# Fitting a helical minibinder to an ABM domain

Our starting design is a three-helix minibinder, and its target is an ABM domain-containing protein from Rhodospirillales.

Target: MQTTTPTGTLAFTVTWEAKPGEVPALTEIVRRFLPLARQESGTQLLTVQQDAADPGKFLFYEIFDDEAAFAAHQEMPHFRELILEQALPRLLKRERTRYTPL

Starting design: QEEEEEEEEEALEAARRILWKILMALYNSDDFFSEAALRELEAELERIKRKAKKEKSKGIRNAYKEMIRVLEALKETLEEMNEEEEEEKKQ

Folding the sequences together gives this model.
Amino acid sequence: MQTTTPTGTLAFTVTWEAKPGEVPALTEIVRRFLPLARQESGTQLLTVQQDAADPGKFLFYEIFDDEAAFAAHQEMPHFRELILEQALPRLLKRERTRYTPL
Amino acid sequence: QEEEEEEEEEALEAARRILWKILMALYNSDDFFSEAALRELEAELERIKRKAKKEKSKGIRNAYKEMIRVLEALKETLEEMNEEEEEEKKQ
Repeated sequence: MQTTTPTGTLAFTVTWEAKPGEVPALTEIVRRFLPLARQESGTQLLTVQQDAADPGKFLFYEIFDDEAAFAAHQEMPHFRELILEQALPRLLKRERTRYTPL
Repeated sequence: QEEEEEEEEEALEAARRILWKILMALYNSDDFFSEAALRELEAELERIKRKAKKEKSKGIRNAYKEMIRVLEALKETLEEMNEEEEEEKKQ
């Protein structure tokens, strides 16, 4: 079993902070989004966790094959509907940080 | 009647594409919170409100109303950030 990281791989964390009262809706949005996003051919890994002390704080760790895979991910109908139209207006903050896989 | 419904659905889809452009820019940029971004969002919000007022189809009107809800929620967030920035400058 090989565990090598391909050249050009994109790795991100994304954090969300929920507006007051929006955590149940955001949790449901994420539960609907994850299986769809994980089936995209260019998605190597997509995990999401809520902070154990504050469920209004979400952490996504995402790995994509390359820039084209990431661009395609953001153009999917489920991304537009669930992330952009439904999740984004329920957020106070969103941050994305790029990482180099080892 | 069918032609009118097709034209109204085309107008709705065009508005939705503009909405997606605005939302994508906001989602992908931590520095997108600016007066220019707020003015663009406000202009689009007003255009959609005018279309919703004239729309006879309940289904299409509801789609415009959902777009309005999204834009108003984002406008509120951007206004809160601008107010915080202005108060800090007064300090």

The binder's first helix lays W20, L23, M24 and Y27 along a target surface built around L84, E85 and L88, while binder N28 hydrogen-bonds to target Q74 and R96. The third helix reaches target P89 and K19.

All the structures and binding changes we discuss come from calculation, not experiment. Each round makes replacements in the best design so far, which we call the reference.

## Round 1

We begin with L to I at position 23 and A to T at position 73. The leucine rests against target L84, E85 and L88; the alanine meets target P89 and bonds through its backbone to target K19.

Predicted affinity is lower, so the reference stands. The binder shifts, I23 loses steady contact, and T73 only grazes P89. Binder W20 and Y27 each lose a hydrogen bond. Both new side chains branch near the backbone, which may spoil the fit.

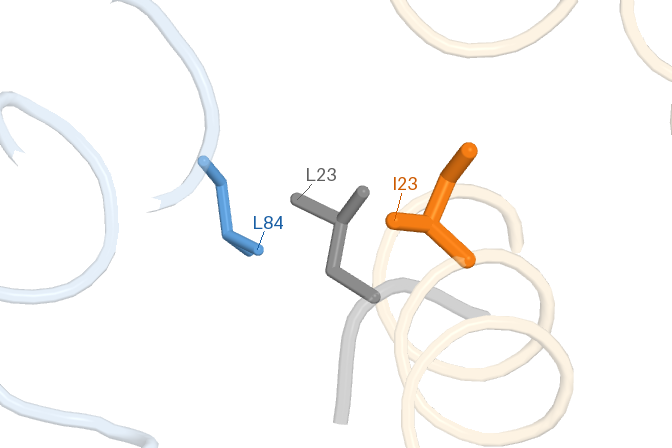
L to I at position 23 near target L84, with the old binder laid onto the new pose, the old side chain gray, the new orange and the target's residues blue. The close-ups each come from a single predicted structure, whose polar contacts are dashed; the description keeps to bonds found in a majority of the models.

## Round 2

Next come W to Y at position 20, M to Y at 24 and Y to D at 27. The tryptophan contacts target R80 and E85, and the methionine target Q74 and L84. The tyrosine hydrogen-bonds to target W16 and lies among F79, I83, L84, L88 and R94.

Predicted affinity is far lower. Y20 keeps the same partners, Y24 gains hydrogen bonds, and D27 forms salt bridges with target R94 and R96. But D27 abandons W16, F79, I83 and L88, and charge pairs probably cannot repay the loss of a buried ring.

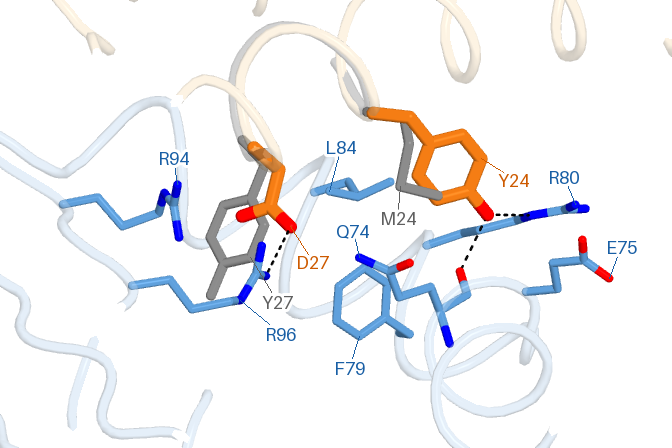
Y to D at position 27 and M to Y at 24, with target Q74, F79, R80, L84, R94 and R96.

## Round 3

Now we try M to L at position 24, L to V at 41 and K to R at 49. Only the methionine contacts the target, at Q74 and L84.

The new reference is this design, whose predicted affinity is higher. L24 keeps both partners, and binder V70 picks up target E85. The less flexible leucine may settle more easily, though the two second-helix replacements, still off the interface, could contribute.

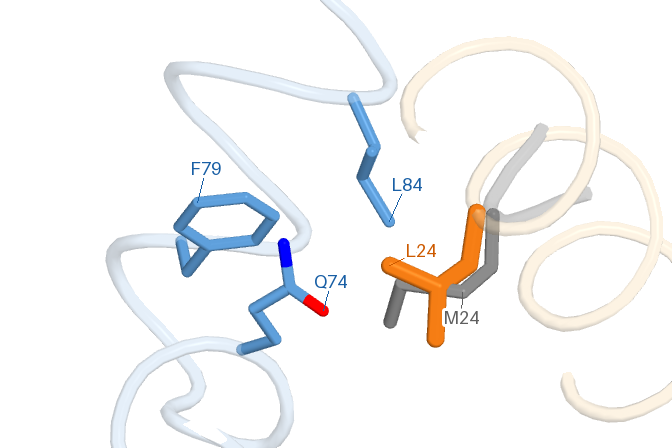
M to L at position 24, beside target Q74, F79 and L84.

## Round 4

Here we make L to M at position 23 and L to P at 24. Together these leucines cover target Q74, L84, E85 and L88.

Predicted affinity falls far below the reference, and no reliable binding arrangement emerges. Proline lacks the backbone NH that a helix needs, so it plausibly distorts this stretch.

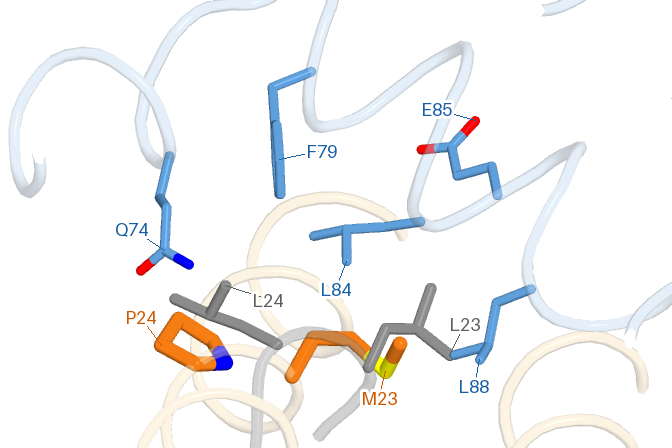
L to M at position 23 and L to P at 24, with target Q74, L84, E85 and L88.

## Round 5

The replacements are L to W at position 23, S to D at 29 and F to K at 32. The leucine occupies the target's L84, E85 and L88 patch. In the following loop, the serine makes a backbone hydrogen bond with target R94 and the phenylalanine touches target L88.

The result is a much lower predicted affinity, with the binder's placement uncertain. Tryptophan may be too bulky here, but the two new loop charges could also matter.

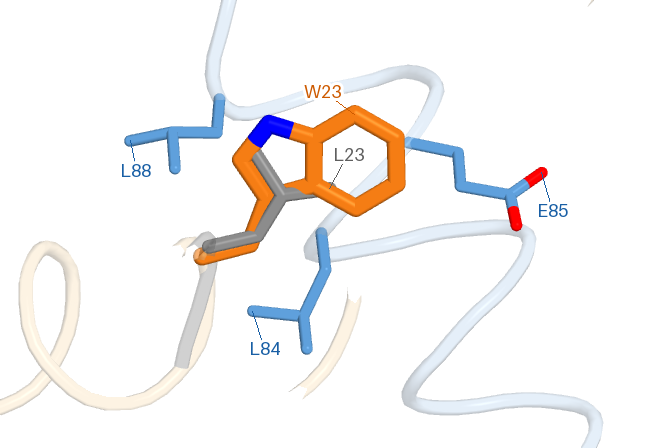
L to W at position 23, with target L84, E85 and L88.

## Round 6

Consider L to A at position 23 and L to V at 24, where both leucines lean on target L84 and its neighbours.

Predicted affinity is far lower, and the complex cannot be modelled with confidence. The shorter side chains probably leave the hydrophobic patch poorly covered.

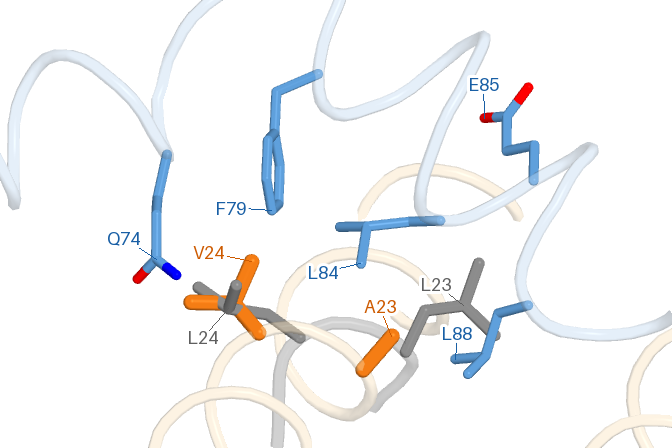
L to A at position 23 and L to V at 24, with target Q74, L84, E85 and L88.

## Round 7

We pair L to M at position 23 with A to R at 73. The leucine touches target L84, E85 and L88, and the alanine target P89.

This pair gives lower predicted affinity. Both positions keep their partners, but R73 brings a positive charge close to target R90. Repulsion is a plausible cause, although methionine may also fit less snugly.

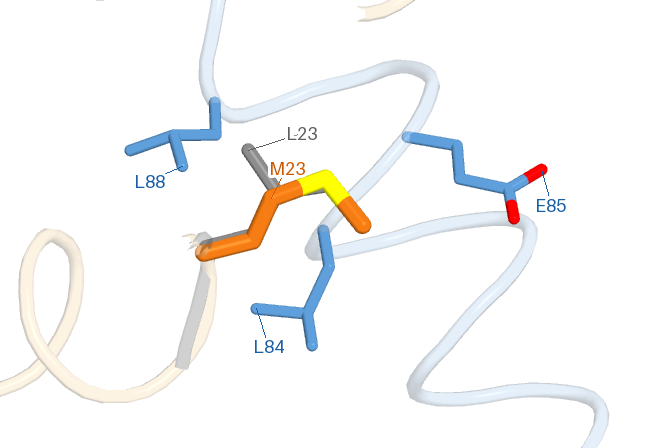
L to M at position 23, near target L84, E85 and L88.

## Round 8

Take L to I at position 24 and L to D at 74. The first leucine meets target Q74 and L84, the second target L88.

Predicted affinity drops a long way, and no dependable docking is found. Putting a carboxylate against the target's leucine is probably costly, and isoleucine may add to the damage.

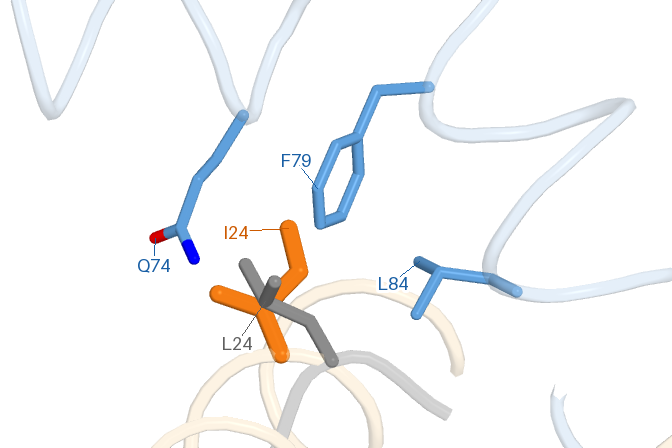
L to I at position 24, with target Q74, F79 and L84.

## Round 9

We turn to L to Y at position 38, which is off the interface, and L to V at 74, which touches target L88.

Predicted affinity is higher, and both replacements enter the reference. V74 now meets target P89, as does binder V70, which leaves E85. Binder A73 recovers its backbone bond to target K19. A smaller hydrophobic residue may let the third helix seat better, though Y38 could act indirectly.

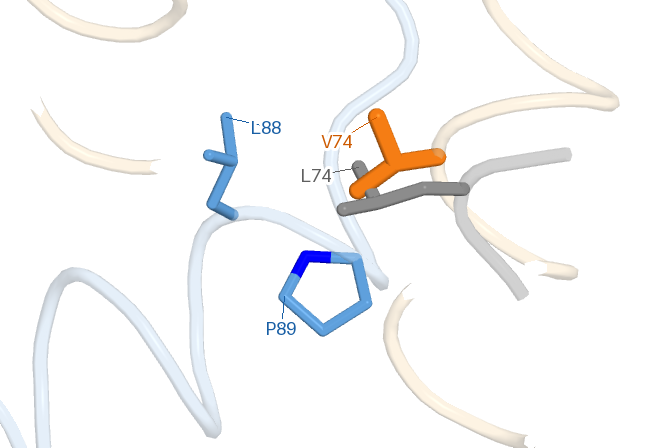
L to V at position 74, beside target L88 and P89.

## Round 10

This round brings W to R at position 20, L to R at 24 and E to H at 80. The tryptophan contacts target R80 and E85, the leucine target Q74 and L84, and the glutamate brushes target L92.

Against the reference, predicted affinity is lower. H80 settles against L92, while R20 and R24 form salt bridges with target E85 and E75, respectively. However, both arginines approach target R80, and that repulsion, with the lost ring, likely outweighs the gains.

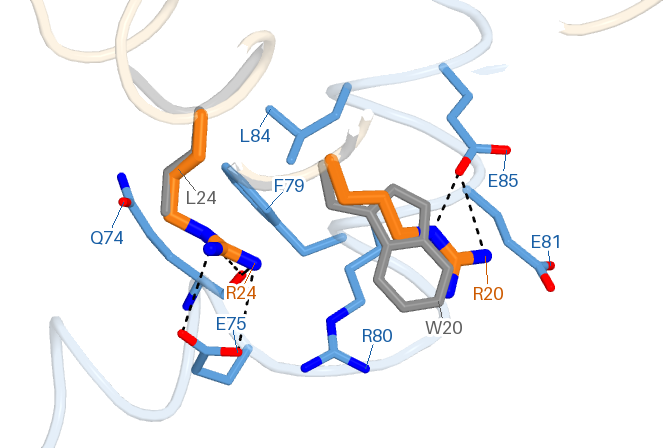
W to R at position 20 and L to R at 24, with target E75, R80, L84 and E85.

## Round 11

Now come I to V at position 22, A to Y at 52 and E to I at 80. Only the glutamate reaches the target, lightly, at L92.

Predicted affinity is essentially unchanged, and we keep the reference. Binder E76 gains a salt bridge with target K19, but none of the new residues holds a contact, which may explain the indifference.

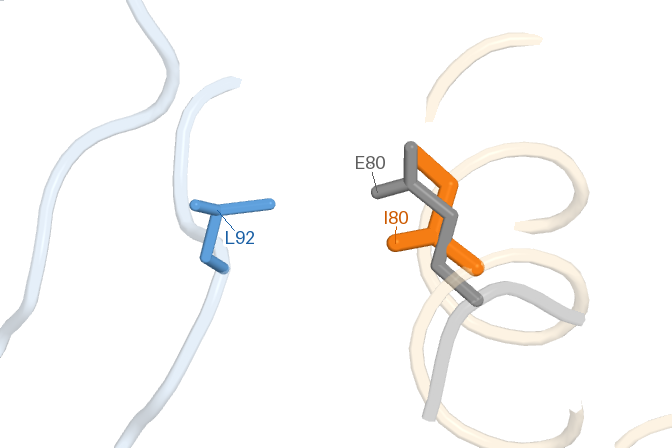
E to I at position 80, with target L92.

## Round 12

We combine L to V at position 23, Y to K at 27 and A to V at 73. The leucine and tyrosine cover the target's hydrophobic surface around L84 and L88, and the alanine adjoins target K19 and P89.

Far lower predicted affinity follows, without a trustworthy model of the complex. Exchanging the ring for a positive charge near target R94 is a likely cause, but either valine could contribute.

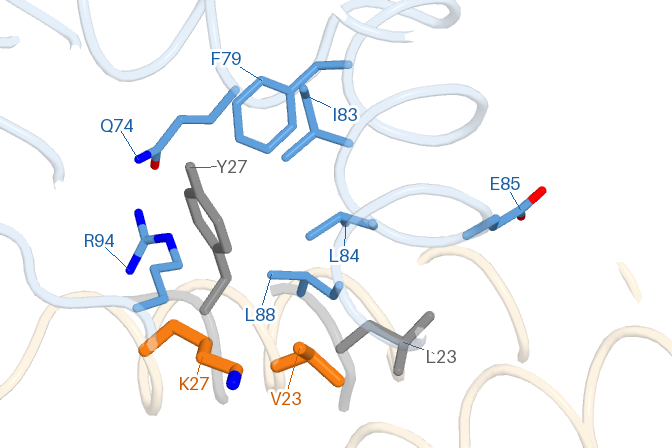
Y to K at position 27 and L to V at 23, with target F79, I83, L84, L88 and R94.

## Round 13

Next are R to F at position 16, A to I at 73 and E to D at 84. The arginine skims target E85, the alanine contacts target K19 and P89, and the glutamate has no regular partner.

Predicted affinity is much lower. F16 makes no lasting contact and D84 just reaches target L92. I73 touches target E85 and P89 but loses the K19 bond. The binder moves, breaking its W20 bond to E85 and drawing its V70 and V74 off P89. Isoleucine may be acting as a wedge.

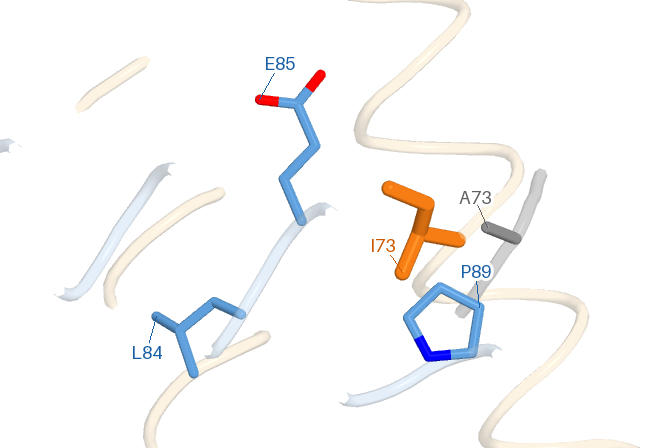
A to I at position 73 near target L84, E85 and P89, with the old binder laid onto the new pose.

## Round 14

Here the replacements are L to I at position 24, A to L at 73 and E to L at 84. The leucine contacts target Q74 and L84, the alanine target K19 and P89, and the glutamate nothing consistently.

The design comes out with lower predicted affinity. I24 adds target F79, and the binder's new L84 stays off the interface. L73 keeps P89 but loses the K19 bond, and binder V70 leaves P89. Again, bulk at 73 may hold the helix away.

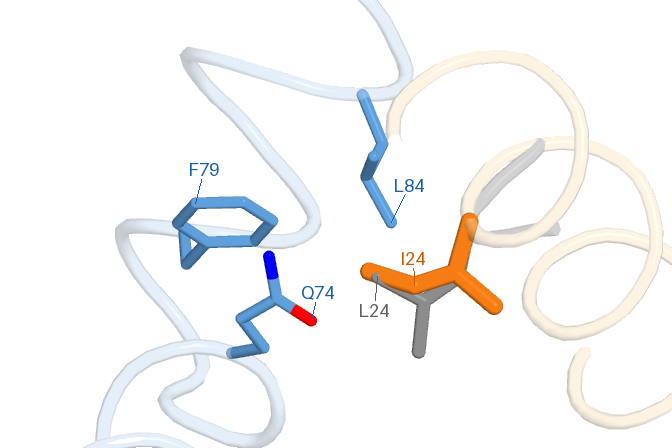
L to I at position 24, against target Q74, F79 and L84.

## Round 15

We try F to L at position 32, V to S at 70 and A to G at 73. The phenylalanine lightly contacts target L88, L92 and R94. The valine and alanine meet target P89, and the alanine also bonds to target K19.

Predicted affinity rises above the reference, so all three are carried forward. L32 leaves the interface, S70 hydrogen-bonds to the backbone of target E85, and G73 retains the K19 bond. Binder R16 and E76 gain salt bridges with E85 and K19, respectively, and binder V74 adds target L88. The smaller residues probably allow a closer approach, though we cannot divide the credit.

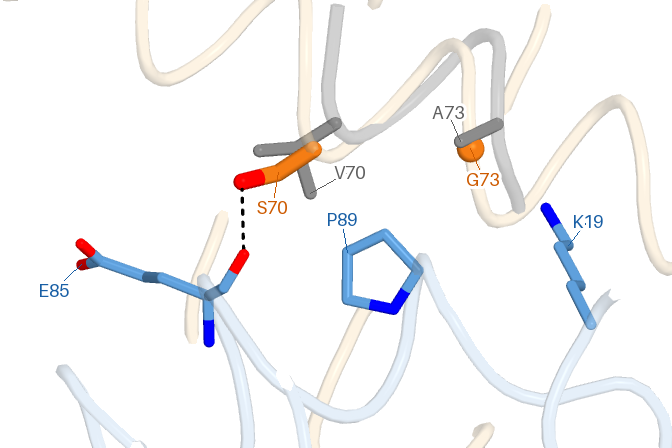
V to S at position 70 and A to G at 73, with target K19, E85 and P89.

## Round 16

Consider L to M at position 19, D to P at 30 and M to L at 81. The leucine rests on target E85, while the aspartate and methionine graze target R94 and L92, respectively.

Predicted affinity stays about level, and the reference remains. M19 and P30 preserve the old contacts and L81 gives up a marginal one, so little changes at the interface.

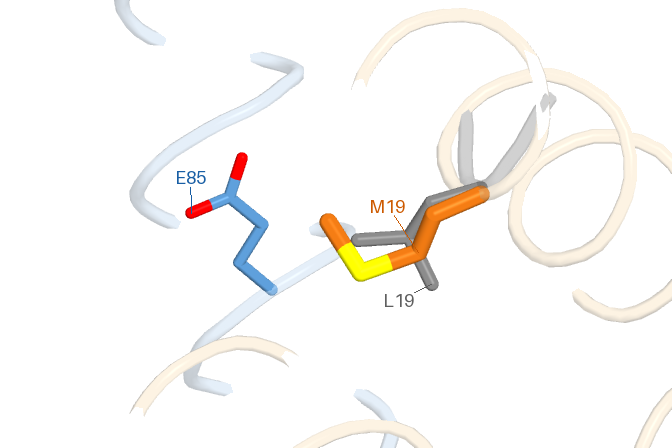
L to M at position 19, beside target E85.

## What this target wants

The best design comes from round 15 and carries the replacements of rounds 3 and 9 too. Its interface is confidently modelled, and its predicted affinity is far higher than at the start.

Final design: QEEEEEEEEEALEAARRILWKILLALYNSDDLFSEAAYREVEAELERIRRKAKKEKSKGIRNAYKEMIRSLEGVKETLEEMNEEEEEEKKQ

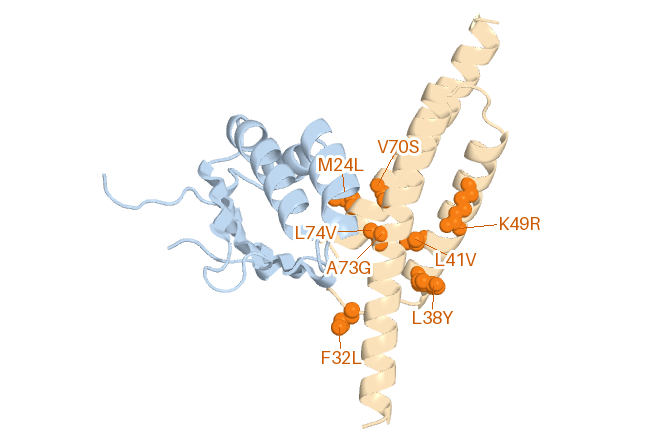
The final complex, with the target pale blue, the binder pale orange and side chains that differ from the start as orange spheres.

Because replacements always came in groups, our lessons about single positions are inferences. On the binder's first helix, the predictions favor leucines at 23 and 24 against target L84, tryptophan at 20 across target R80 and E85, and tyrosine at 27 to cover the hydrophobic surface and bond to target W16. Around that core, binder N28, S29 and D31 supply hydrogen bonds.

On the third helix, they favor small residues: serine at 70 to bond with the target backbone, glycine at 73, and hydrophobic valine at 74 against target L88 and P89. Binder E76 and T77 engage target K19, while binder R16 pairs with target E85.

The predictions argue against anything larger than alanine at 73, proline within the first helix, positive charges beside target R80 or R90, and trading the core's hydrophobic contacts for salt bridges.